User: This site poses a mixed problem: a helical surface crowded with arginines, broken up by glutamates, beside a small greasy patch. A binder has to answer both charges and still bury something nonpolar. The target is the HTH luxR-type domain-containing protein from Tessaracoccus, and domains of this family typically bind DNA.
Target sequence: MGQRLARYPGLVVAPNPVAGGVDGALTRRQREVLQALAEGGTMADVARRLVVSTETVRSTAKAAYKRLGAGDRAGALAIARARGLI
Starting nanobody sequence: QVQLQESGGGLVQAGGSLRLSCAASGTISSITTGGWYRQAPGKQREWVAGINRDGKTRYADFVKGRFTISRDNAKNTVFLQMNSLKPEDTAVYYCNRYYWVGGTLISPWGKGTQVTVSS

Predicted complex (target, then binder):
């Protein structure tokens, strides 16, 4: 089901990002947004935590969903966890 | 791997100032964002302030210019300068930060530091 970490680092070993911060499926920004979404809250809550606009969160999430082949947030988070991206 | 340590809390009179620190230890590839939260007895944890990798900052409405978040990337430390403290600021203050450790993104929480403001 994927990893949930409230206070401790995860033990999932993912490949290091390639030069430029991409691991072949998602950018680092997309990974950060998905991780924040997995921790809960609305798009506005995530925007506040990441100190970006709500529009930035929405557009970054949409691009991440497309790259994962997901139709919605729940599907995207499930895929991301299964692949160790979050 | 990465642990956060909050410090700088204590007992202070209303109108006083405190400076909180959140130091990260362990091996870190890069830092993204930092944030301060607080939790008073019987209340839910609430977001106080945040700073992103570009140095942009945001504050909760109740801060009203009294607090300033900043960082020292060389020391992997985020700060919260708290001025004009009020009794209602009494809470445990927590730090939460996003870090890359190699290709893994983590979001640890510190153990908290108590701030008590007497009237």
């Amino acid at each position: 089901m994927g990893q949930r970490l409230a206070r401790y680092p995860g033990l999932v070993v993912a490949p290091n990002p390639v030069a430029g911060g991409v691991d072949g499926a998602l950018t680092r920004r997309q990974r950060e947004v998905l991780q924040a979404l997995a921790e809960g809250g609305t798009m506005a809550d995530v925007a506040r935590r990441l100190v970006v606009s709500t529009e930035t969160v929405r557009s970054t999430a949409k691009a991440a969903y497309k790259r994962l082949g997901a139709g919605d947030r729940a599907g995207a988070l499930a895929i991301a966890r299964a692949r160790g991206l979050i | 791997q990465v642990q956060l340590q909050e410090s700088g809390g204590g007992l202070v009179q209303a109108g006083g100032s405190l400076r909180l620190s959140c130091a990260a230890s362990g091996t870190i590839s890069s830092i993204t964002t930092g944030g301060w939260y607080r939790q008073a007895p019987g209340k839910q944890r609430e977001w106080v302030a945040g700073i992103n990798r570009d140095g942009k900052t945001r504050y909760a409405d109740f801060v009203k210019g009294r607090f300033t978040i900043s960082r020292d990337n060389a020391k992997n430390t985020v700060f919260l300068q708290m001025n004009s403290l009020k009794p209602e600021d009494t809470a445990v203050y927590y730090c939460n930060r996003y870090y890359w450790v190699g290709g893994t993104l983590i979001s640890p929480w510190g153990k908290g530091t108590q701030v008590t403001v007497s009237s």
What does the starting interface look like?

Advisor: Numbering runs sequentially along each chain. Binder CDR3 does much of the work: Tyr98 packs on target Ala36, Glu39 and Leu50, and Trp100 covers target Arg28, Arg31 and Glu32. From CDR2, binder Arg53 forms a salt bridge with target Glu32, while Asn52 and Arg58 meet the loop at target Val51 and Val52. All structures and effects here come from computation, based on interface scores, and nothing has been tested by experiment.

User: Take the variant p.Ser30Asp + p.Thr57Ile + p.Tyr98Phe. How does it compare with the parent sequence?

Advisor: It is predicted to be neutral, so the parent sequence stays. Asp30 turns a hydrogen bond with target Arg28 into a salt bridge, and Ile57 still only grazes target Val51. Phe98 loses the hydrogen bond to target Glu39 but keeps packing on Ala36 and Leu50. Gains and losses probably offset, though the three changes can't be separated.

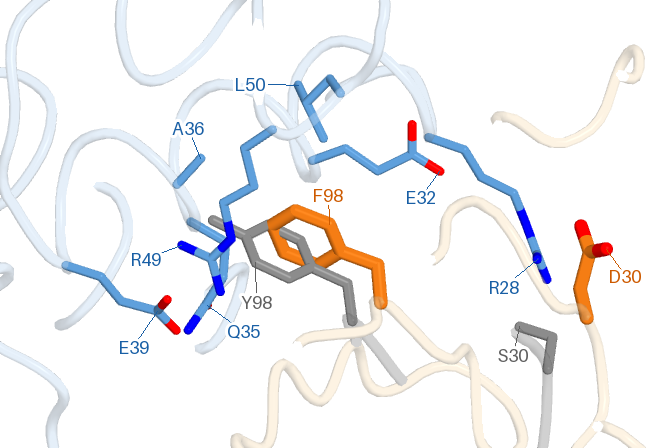
p.Ser30Asp and p.Tyr98Phe with the old side chains in gray, the new ones in orange and target residues, including Arg28, Ala36, Glu39 and Leu50, in blue. Here and below, any dashes link polar atoms that lie close in one sampled model; some don't hold up in repeat predictions, and the text doesn't count them.

User: Next is p.Gly103Asp, in CDR3. Gly103 has no side chain, only a backbone hydrogen bond to target Arg31.

Advisor: This change is predicted to be beneficial, and it joins the parent sequence. Asp103 keeps that backbone bond and adds a salt bridge with Arg31. The likely reason is simple charge pairing: an acid now faces a basic surface. Binder Tyr98 also gains packing on target Glu32 and Gln35.

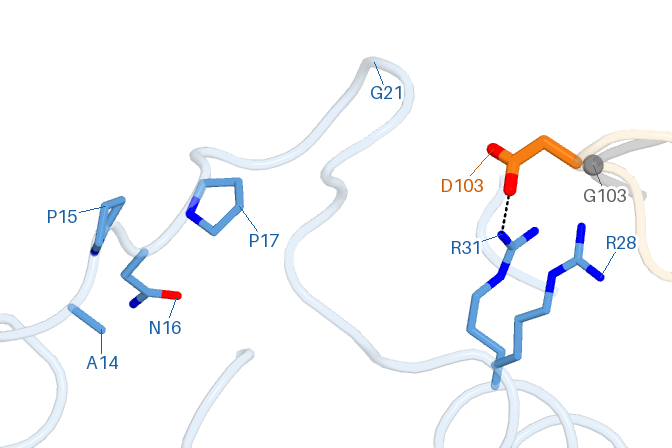
p.Gly103Asp beside target Arg28 and Arg31.

User: What about p.Ser29Asp + p.Arg53Pro? One adds an acid in CDR1; the other replaces the arginine that pairs with target Glu32.

Advisor: The pair is expected to hurt, and the parent sequence is unchanged. Pro53 touches nothing on the target, so the salt bridge with Glu32 disappears, while Asp29 merely grazes target Arg28. Losing the positive charge opposite Glu32 probably matters most, but neither change is tested alone.

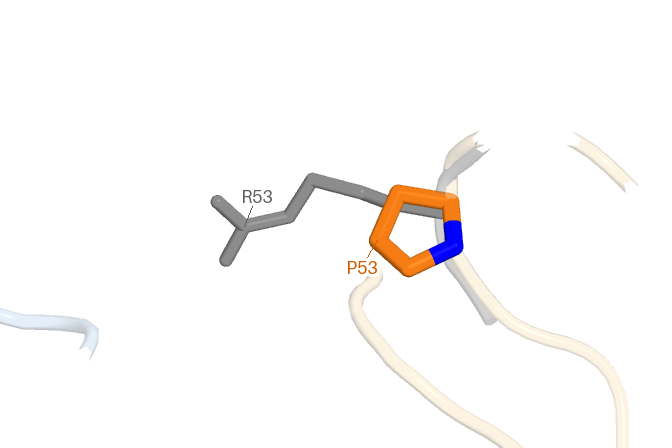
p.Arg53Pro, with the old binder laid onto the new pose and no target residue close enough to be drawn.

User: Now p.Lys56Phe + p.Trp100Tyr + p.Ser107Asn. Lys56 sits at the edge of target Val51, and Ser107 hydrogen-bonds to target Glu39.

Advisor: Deleterious, according to the prediction, so it is set aside. Phe56 does pack on Val51, but Tyr100 no longer reaches target Arg31, Asn107 loses its bond to Glu39, and the whole binder shifts. A smaller ring at position 100 may cover too little of the surface, though the three changes arrive together.

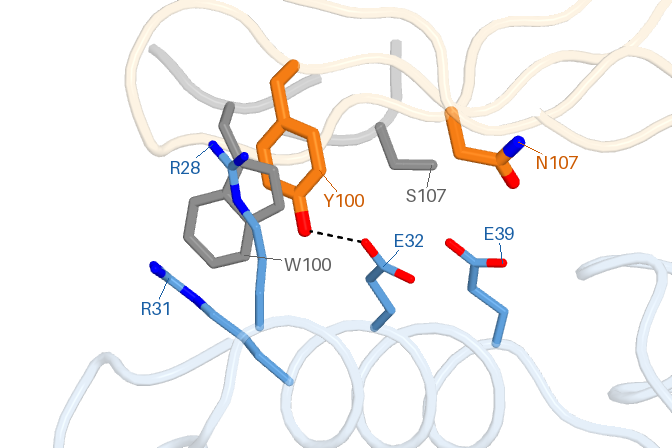
p.Trp100Tyr and p.Ser107Asn near target Arg28, Arg31, Glu32 and Glu39.

User: And p.Arg53Gln + p.Tyr98Trp + p.Ser107Asp?

Advisor: This variant is predicted to be strongly deleterious; the parent sequence stands. The model no longer places the binder with confidence, so there are no new contacts to read. One plausible contributor is Asp107, which puts a negative charge where serine bonded to target Glu39. The loss of Arg53's charge or the larger ring at 98 could matter as well.

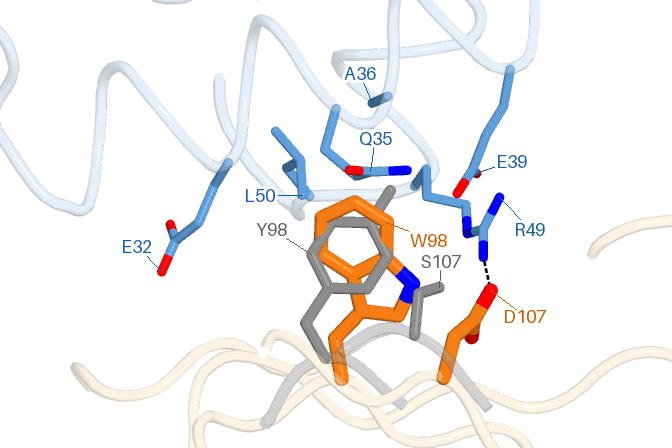
p.Tyr98Trp and p.Ser107Asp around target Glu32, Ala36, Glu39 and Leu50.

User: Consider p.Thr33Ser alone. Thr33, in CDR1, packs on target Leu50.

Advisor: It is expected to hurt, and is not kept. Ser33 only skims target Arg49 and Leu50, and nearby Tyr98 loses its packing on Glu32 and its bond to the backbone of Ala36. In this sequence, the missing methyl group probably leaves too little to fill the space against Leu50.

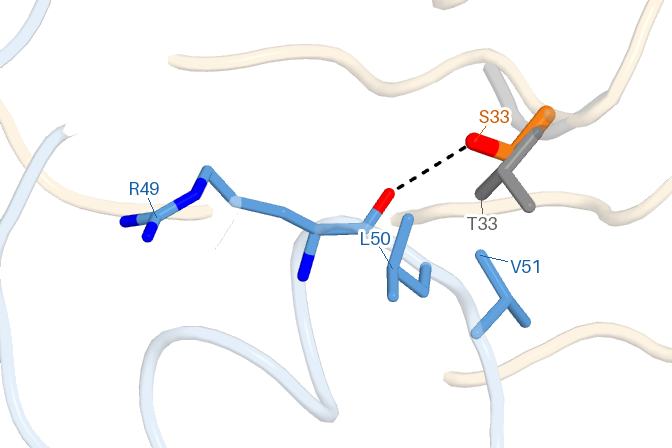
p.Thr33Ser, with the old binder laid onto the new pose, near target Arg49, Leu50 and Val51.

User: How does p.Ser30Thr + p.Gly50Asp fare? Both residues lie at the edge of the interface, Ser30 by target Arg28 and Gly50 by target Val51.

Advisor: Badly: a large deleterious effect is predicted, and the parent sequence is retained. Confidence in the binding pose is lost. Asp50 is the likelier culprit, since it puts bulk and charge where glycine had no side chain, close to nonpolar Val51. That remains an inference, as Thr30 comes with it.

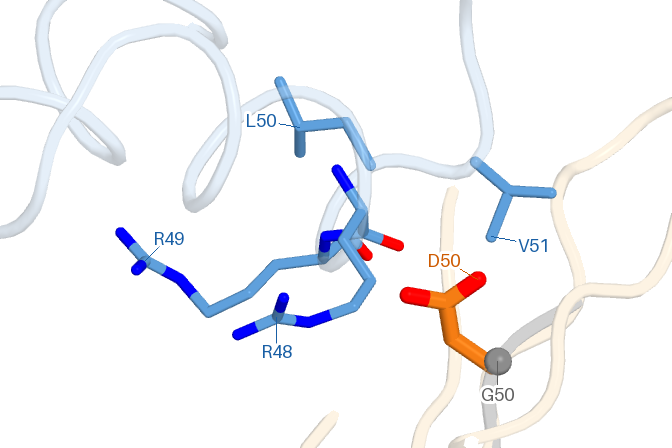
p.Gly50Asp laid onto the parent's pose, near target Arg48, Arg49, Leu50 and Val51.

User: Then p.Tyr98Asp + p.Asp103Glu, which puts an acid in place of the central tyrosine and lengthens the one at 103.

Advisor: The prediction is strongly deleterious, and neither change is carried forward. Again no trustworthy pose emerges. Asp98 would swap an aromatic ring for a charge beside target Ala36 and Leu50, with Glu32 and Glu39 nearby to repel it, which probably explains much of the loss. The effect of Glu103 can't be isolated.

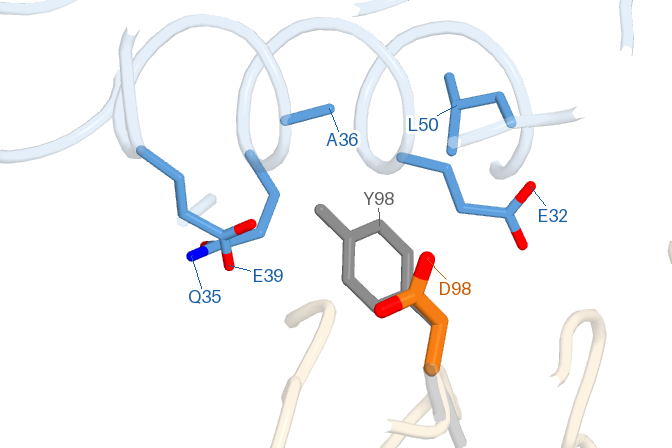
p.Tyr98Asp laid onto the parent's pose, among target Glu32, Ala36, Glu39 and Leu50.

User: Suppose position 98 becomes small and uncharged instead, with p.Tyr98Thr by itself.

Advisor: That is predicted to be deleterious, so Tyr98 remains. Thr98 makes no lasting contact with the target, giving up all the packing and both hydrogen bonds. Binder Asn96 picks up a bond to target Arg49, which evidently doesn't compensate. Threonine is probably just too small to replace the ring.

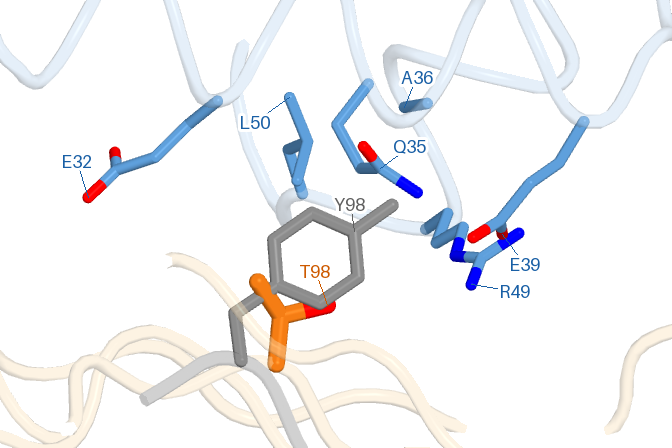
p.Tyr98Thr with target Gln35, Ala36, Arg49 and Leu50.

User: What if both aromatics change, as p.Tyr98Phe + p.Trp100Tyr?

Advisor: A large loss is predicted, and the parent sequence keeps both residues. The binder is no longer placed reliably. Phe98 was tolerated in an earlier combination, so suspicion falls on Tyr100, whose smaller ring has less surface to offer. Still, the variant doesn't separate the two.

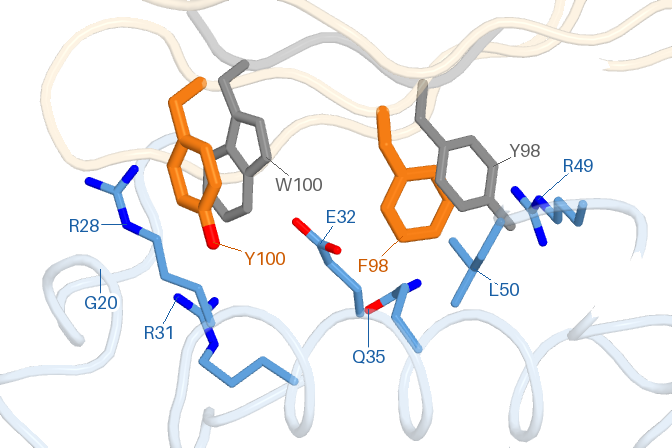
p.Tyr98Phe and p.Trp100Tyr near target Arg28, Arg31, Glu32 and Leu50.

User: Now p.Thr32Val + p.Tyr98Phe. Thr32, in CDR1, packs on target Glu32.

Advisor: This one is expected to help, and both changes enter the parent sequence. Val32 still packs on Glu32. Phe98 gives up its bonds to Glu39 and the backbone of Ala36 but packs on Glu32, Gln35 and Leu50. Elsewhere, binder Asn96 bonds to target Arg49 and Arg58 to the backbone of Ala47. The ring at 98 seems to matter more than its hydroxyl, though Val32 may share the benefit.

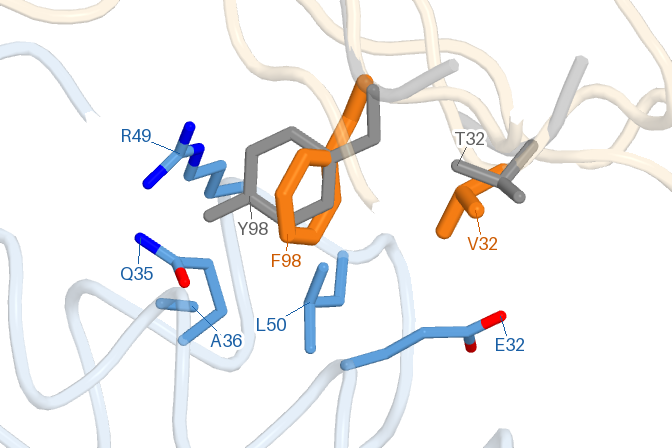
p.Thr32Val and p.Tyr98Phe, with the old binder laid onto the new pose, near target Glu32, Gln35 and Leu50.

User: Next, p.Ile51Asn + p.Asp103Glu + p.Thr104Phe. Asp103 now forms its salt bridge with target Arg28, Ile51 grazes target Val51, and Thr104 touches nothing.

Advisor: It is predicted to be far worse than the parent sequence, which doesn't change. The pose can't be trusted, so the contacts don't show why. Three changes differing in polarity, length and bulk arrive at once, and none can be singled out.

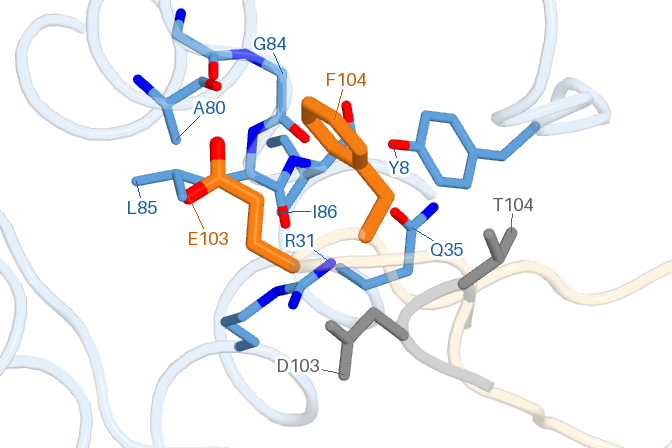
p.Asp103Glu and p.Thr104Phe laid onto the parent's pose, near target Arg31, Gln35 and Arg83.

User: And p.Ser30Asp on its own?

Advisor: Neutral, by prediction; Ser30 stays. Asp30 only brushes target Arg28, just as serine does, which fits the lack of effect. Opposite charge alone seems to add little without a firm contact. Binder Arg58 loses some contacts, without a visible penalty.

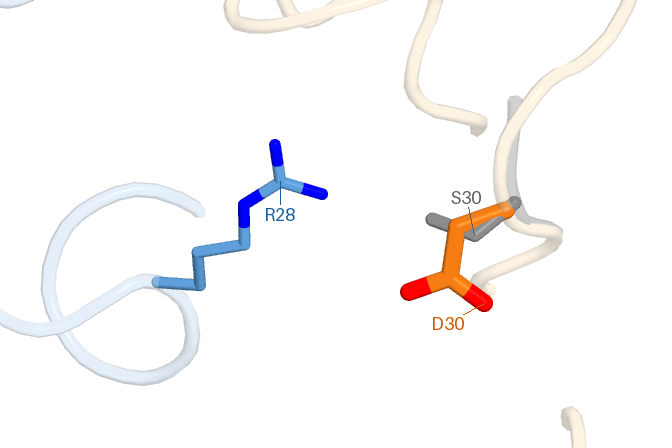
p.Ser30Asp beside target Arg28.

User: Try p.Leu105Pro, in CDR3, where leucine packs on target Glu32 and Gln35.

Advisor: No meaningful difference is predicted, and Leu105 is kept. Pro105 holds on to Gln35 but leaves Glu32. Binder Thr33 gains a bond to the backbone of target Arg49, while Asn52 loses its bond to the backbone of Val51. These shifts probably balance out.

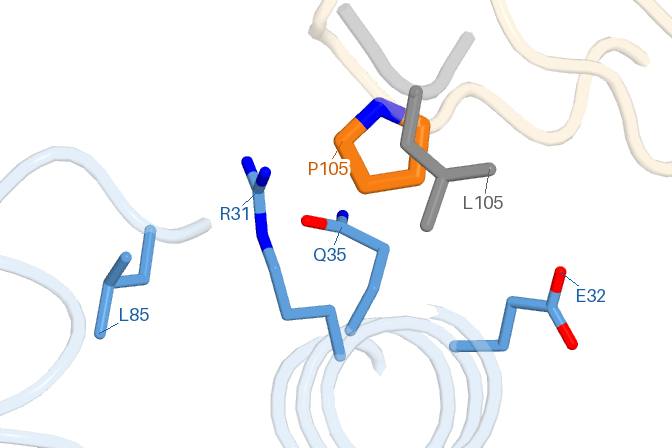
p.Leu105Pro near target Glu32 and Gln35.

User: What does p.Thr33Glu + p.Arg58Glu do? Arg58 currently bonds to the backbones of target Ala47 and Val52 and packs on Arg48 and Val51.

Advisor: It is predicted to be severely deleterious, and is rejected. No confident placement survives. A charged Glu33 is probably a poor partner for nonpolar Leu50, and Glu58 would also replace Arg58's contacts; the two effects can't be told apart.

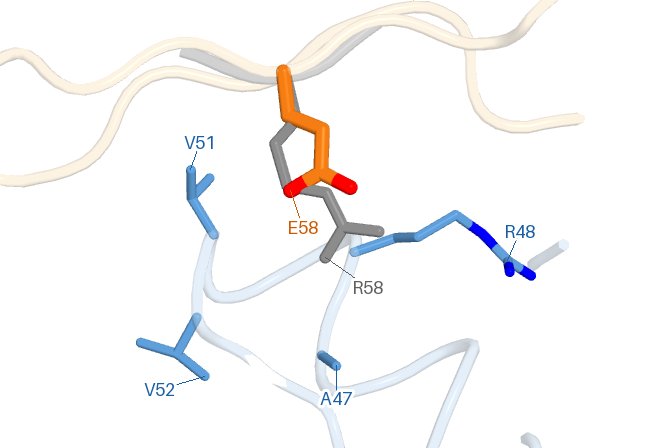
p.Arg58Glu laid onto the parent's pose, near target Ala47, Arg48, Val51 and Val52.

User: Would a large nonpolar residue suit position 33? The variant is p.Thr33Phe.

Advisor: The change is expected to hurt, so Thr33 remains. Phe33 packs on both Arg49 and Leu50, more than threonine manages, yet binder Arg58 loses its bond to the backbone of Ala47. The ring is probably too bulky here, disturbing its neighbors.

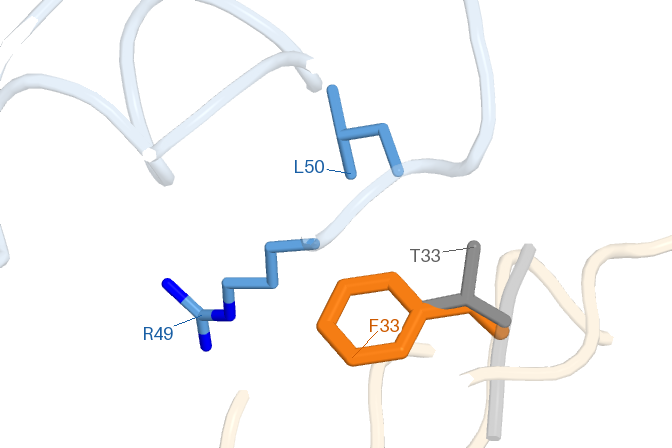
p.Thr33Phe against target Arg49 and Leu50.

User: Now p.Thr33Ser + p.Lys56Arg + p.Arg58Met.

Advisor: The combination is predicted to be beneficial, and all three changes are carried forward. Ser33 packs on Leu50 and bonds to the backbone of Arg49. Arg56 grazes Val51, Val52 and Ser53. Met58 loses arginine's hydrogen bonds but still packs on Val51, a nonpolar match that may help. Serine at 33 looked unfavorable alone in an earlier parent, so its value seems to depend on its surroundings.

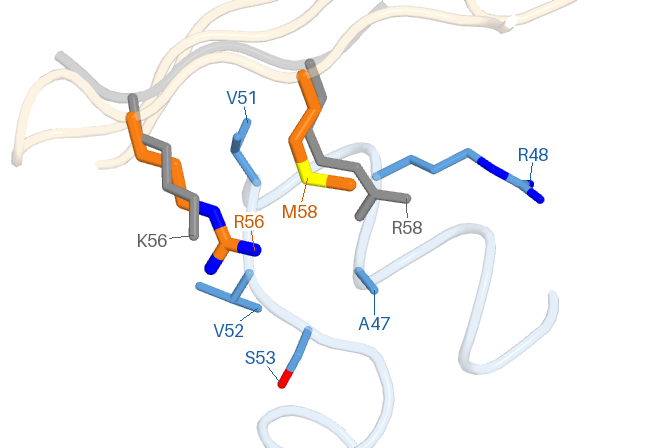
p.Lys56Arg and p.Arg58Met near target Arg48, Val51, Val52 and Ser53.

User: And p.Asn52Tyr + p.Thr57Phe, both in CDR2? Asn52 packs on Val51 and bonds to its backbone.

Advisor: A large deleterious effect is predicted, and the parent sequence stands. Tyr52 still packs on Val51 but bonds to the backbone of Arg48 instead, and Phe57 touches nothing. Ser33 loses Leu50, and Arg53 loses its packing on target Arg29. Added bulk may be displacing the neighbors, though these contacts don't fully account for so large a drop.

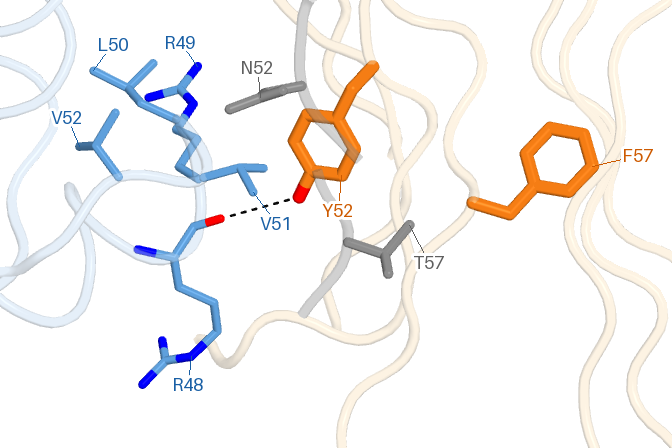
p.Asn52Tyr and p.Thr57Phe near target Arg48, Leu50 and Val51.

User: Which sequence is best overall, then?

Advisor: It is the parent sequence as it now stands, with p.Thr32Val, p.Thr33Ser, p.Lys56Arg, p.Arg58Met, p.Tyr98Phe and p.Gly103Asp. It is predicted to be far better than the start, with moderate confidence in the interface.
Best sequence: QVQLQESGGGLVQAGGSLRLSCAASGTISSIVSGGWYRQAPGKQREWVAGINRDGRTMYADFVKGRFTISRDNAKNTVFLQMNSLKPEDTAVYYCNRFYWVGDTLISPWGKGTQVTVSS

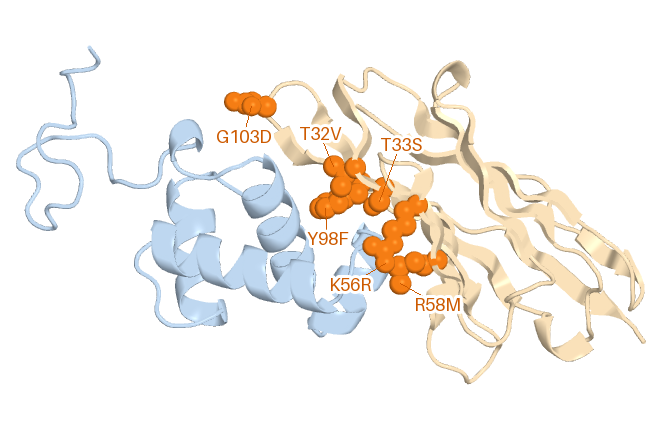
The whole complex, with the target in pale blue, the binder in pale orange and the side chains that differ from the start as orange spheres.

User: So what does this target want from a binder?

Advisor: The predictions favor an aromatic ring at position 98, set against target Gln35, Ala36 and Leu50. Phenylalanine serves as well as tyrosine if Trp100 stays; threonine fails, and aspartate fares badly in combination. Trp100 is best kept, since both variants with tyrosine there do worse, though never in isolation.

For the arginines, aspartate at 103 is the clearest gain, pairing with Arg31 or Arg28. Glutamate there appears only in failing combinations, so its own effect is unknown. An acid at 30 adds nothing noticeable. For target Glu32, keeping Arg53 looks wise, and Ser107 suits Glu39; their replacements were tested only in groups.

Position 33 favors a small side chain: phenylalanine hurts, glutamate fails alongside another change, and the choice between serine and threonine depends on context. Near Val51, Met58 appears in the best sequence, while Asn52 and Gly50 are safer left alone, again with the doubt that comes from paired changes. Position 105 tolerates either leucine or proline.

Above all, avoid putting acids near the glutamates or the greasy patch, and don't assume that more bulk means a better fit. Whether any of these sequences really binds is still unknown.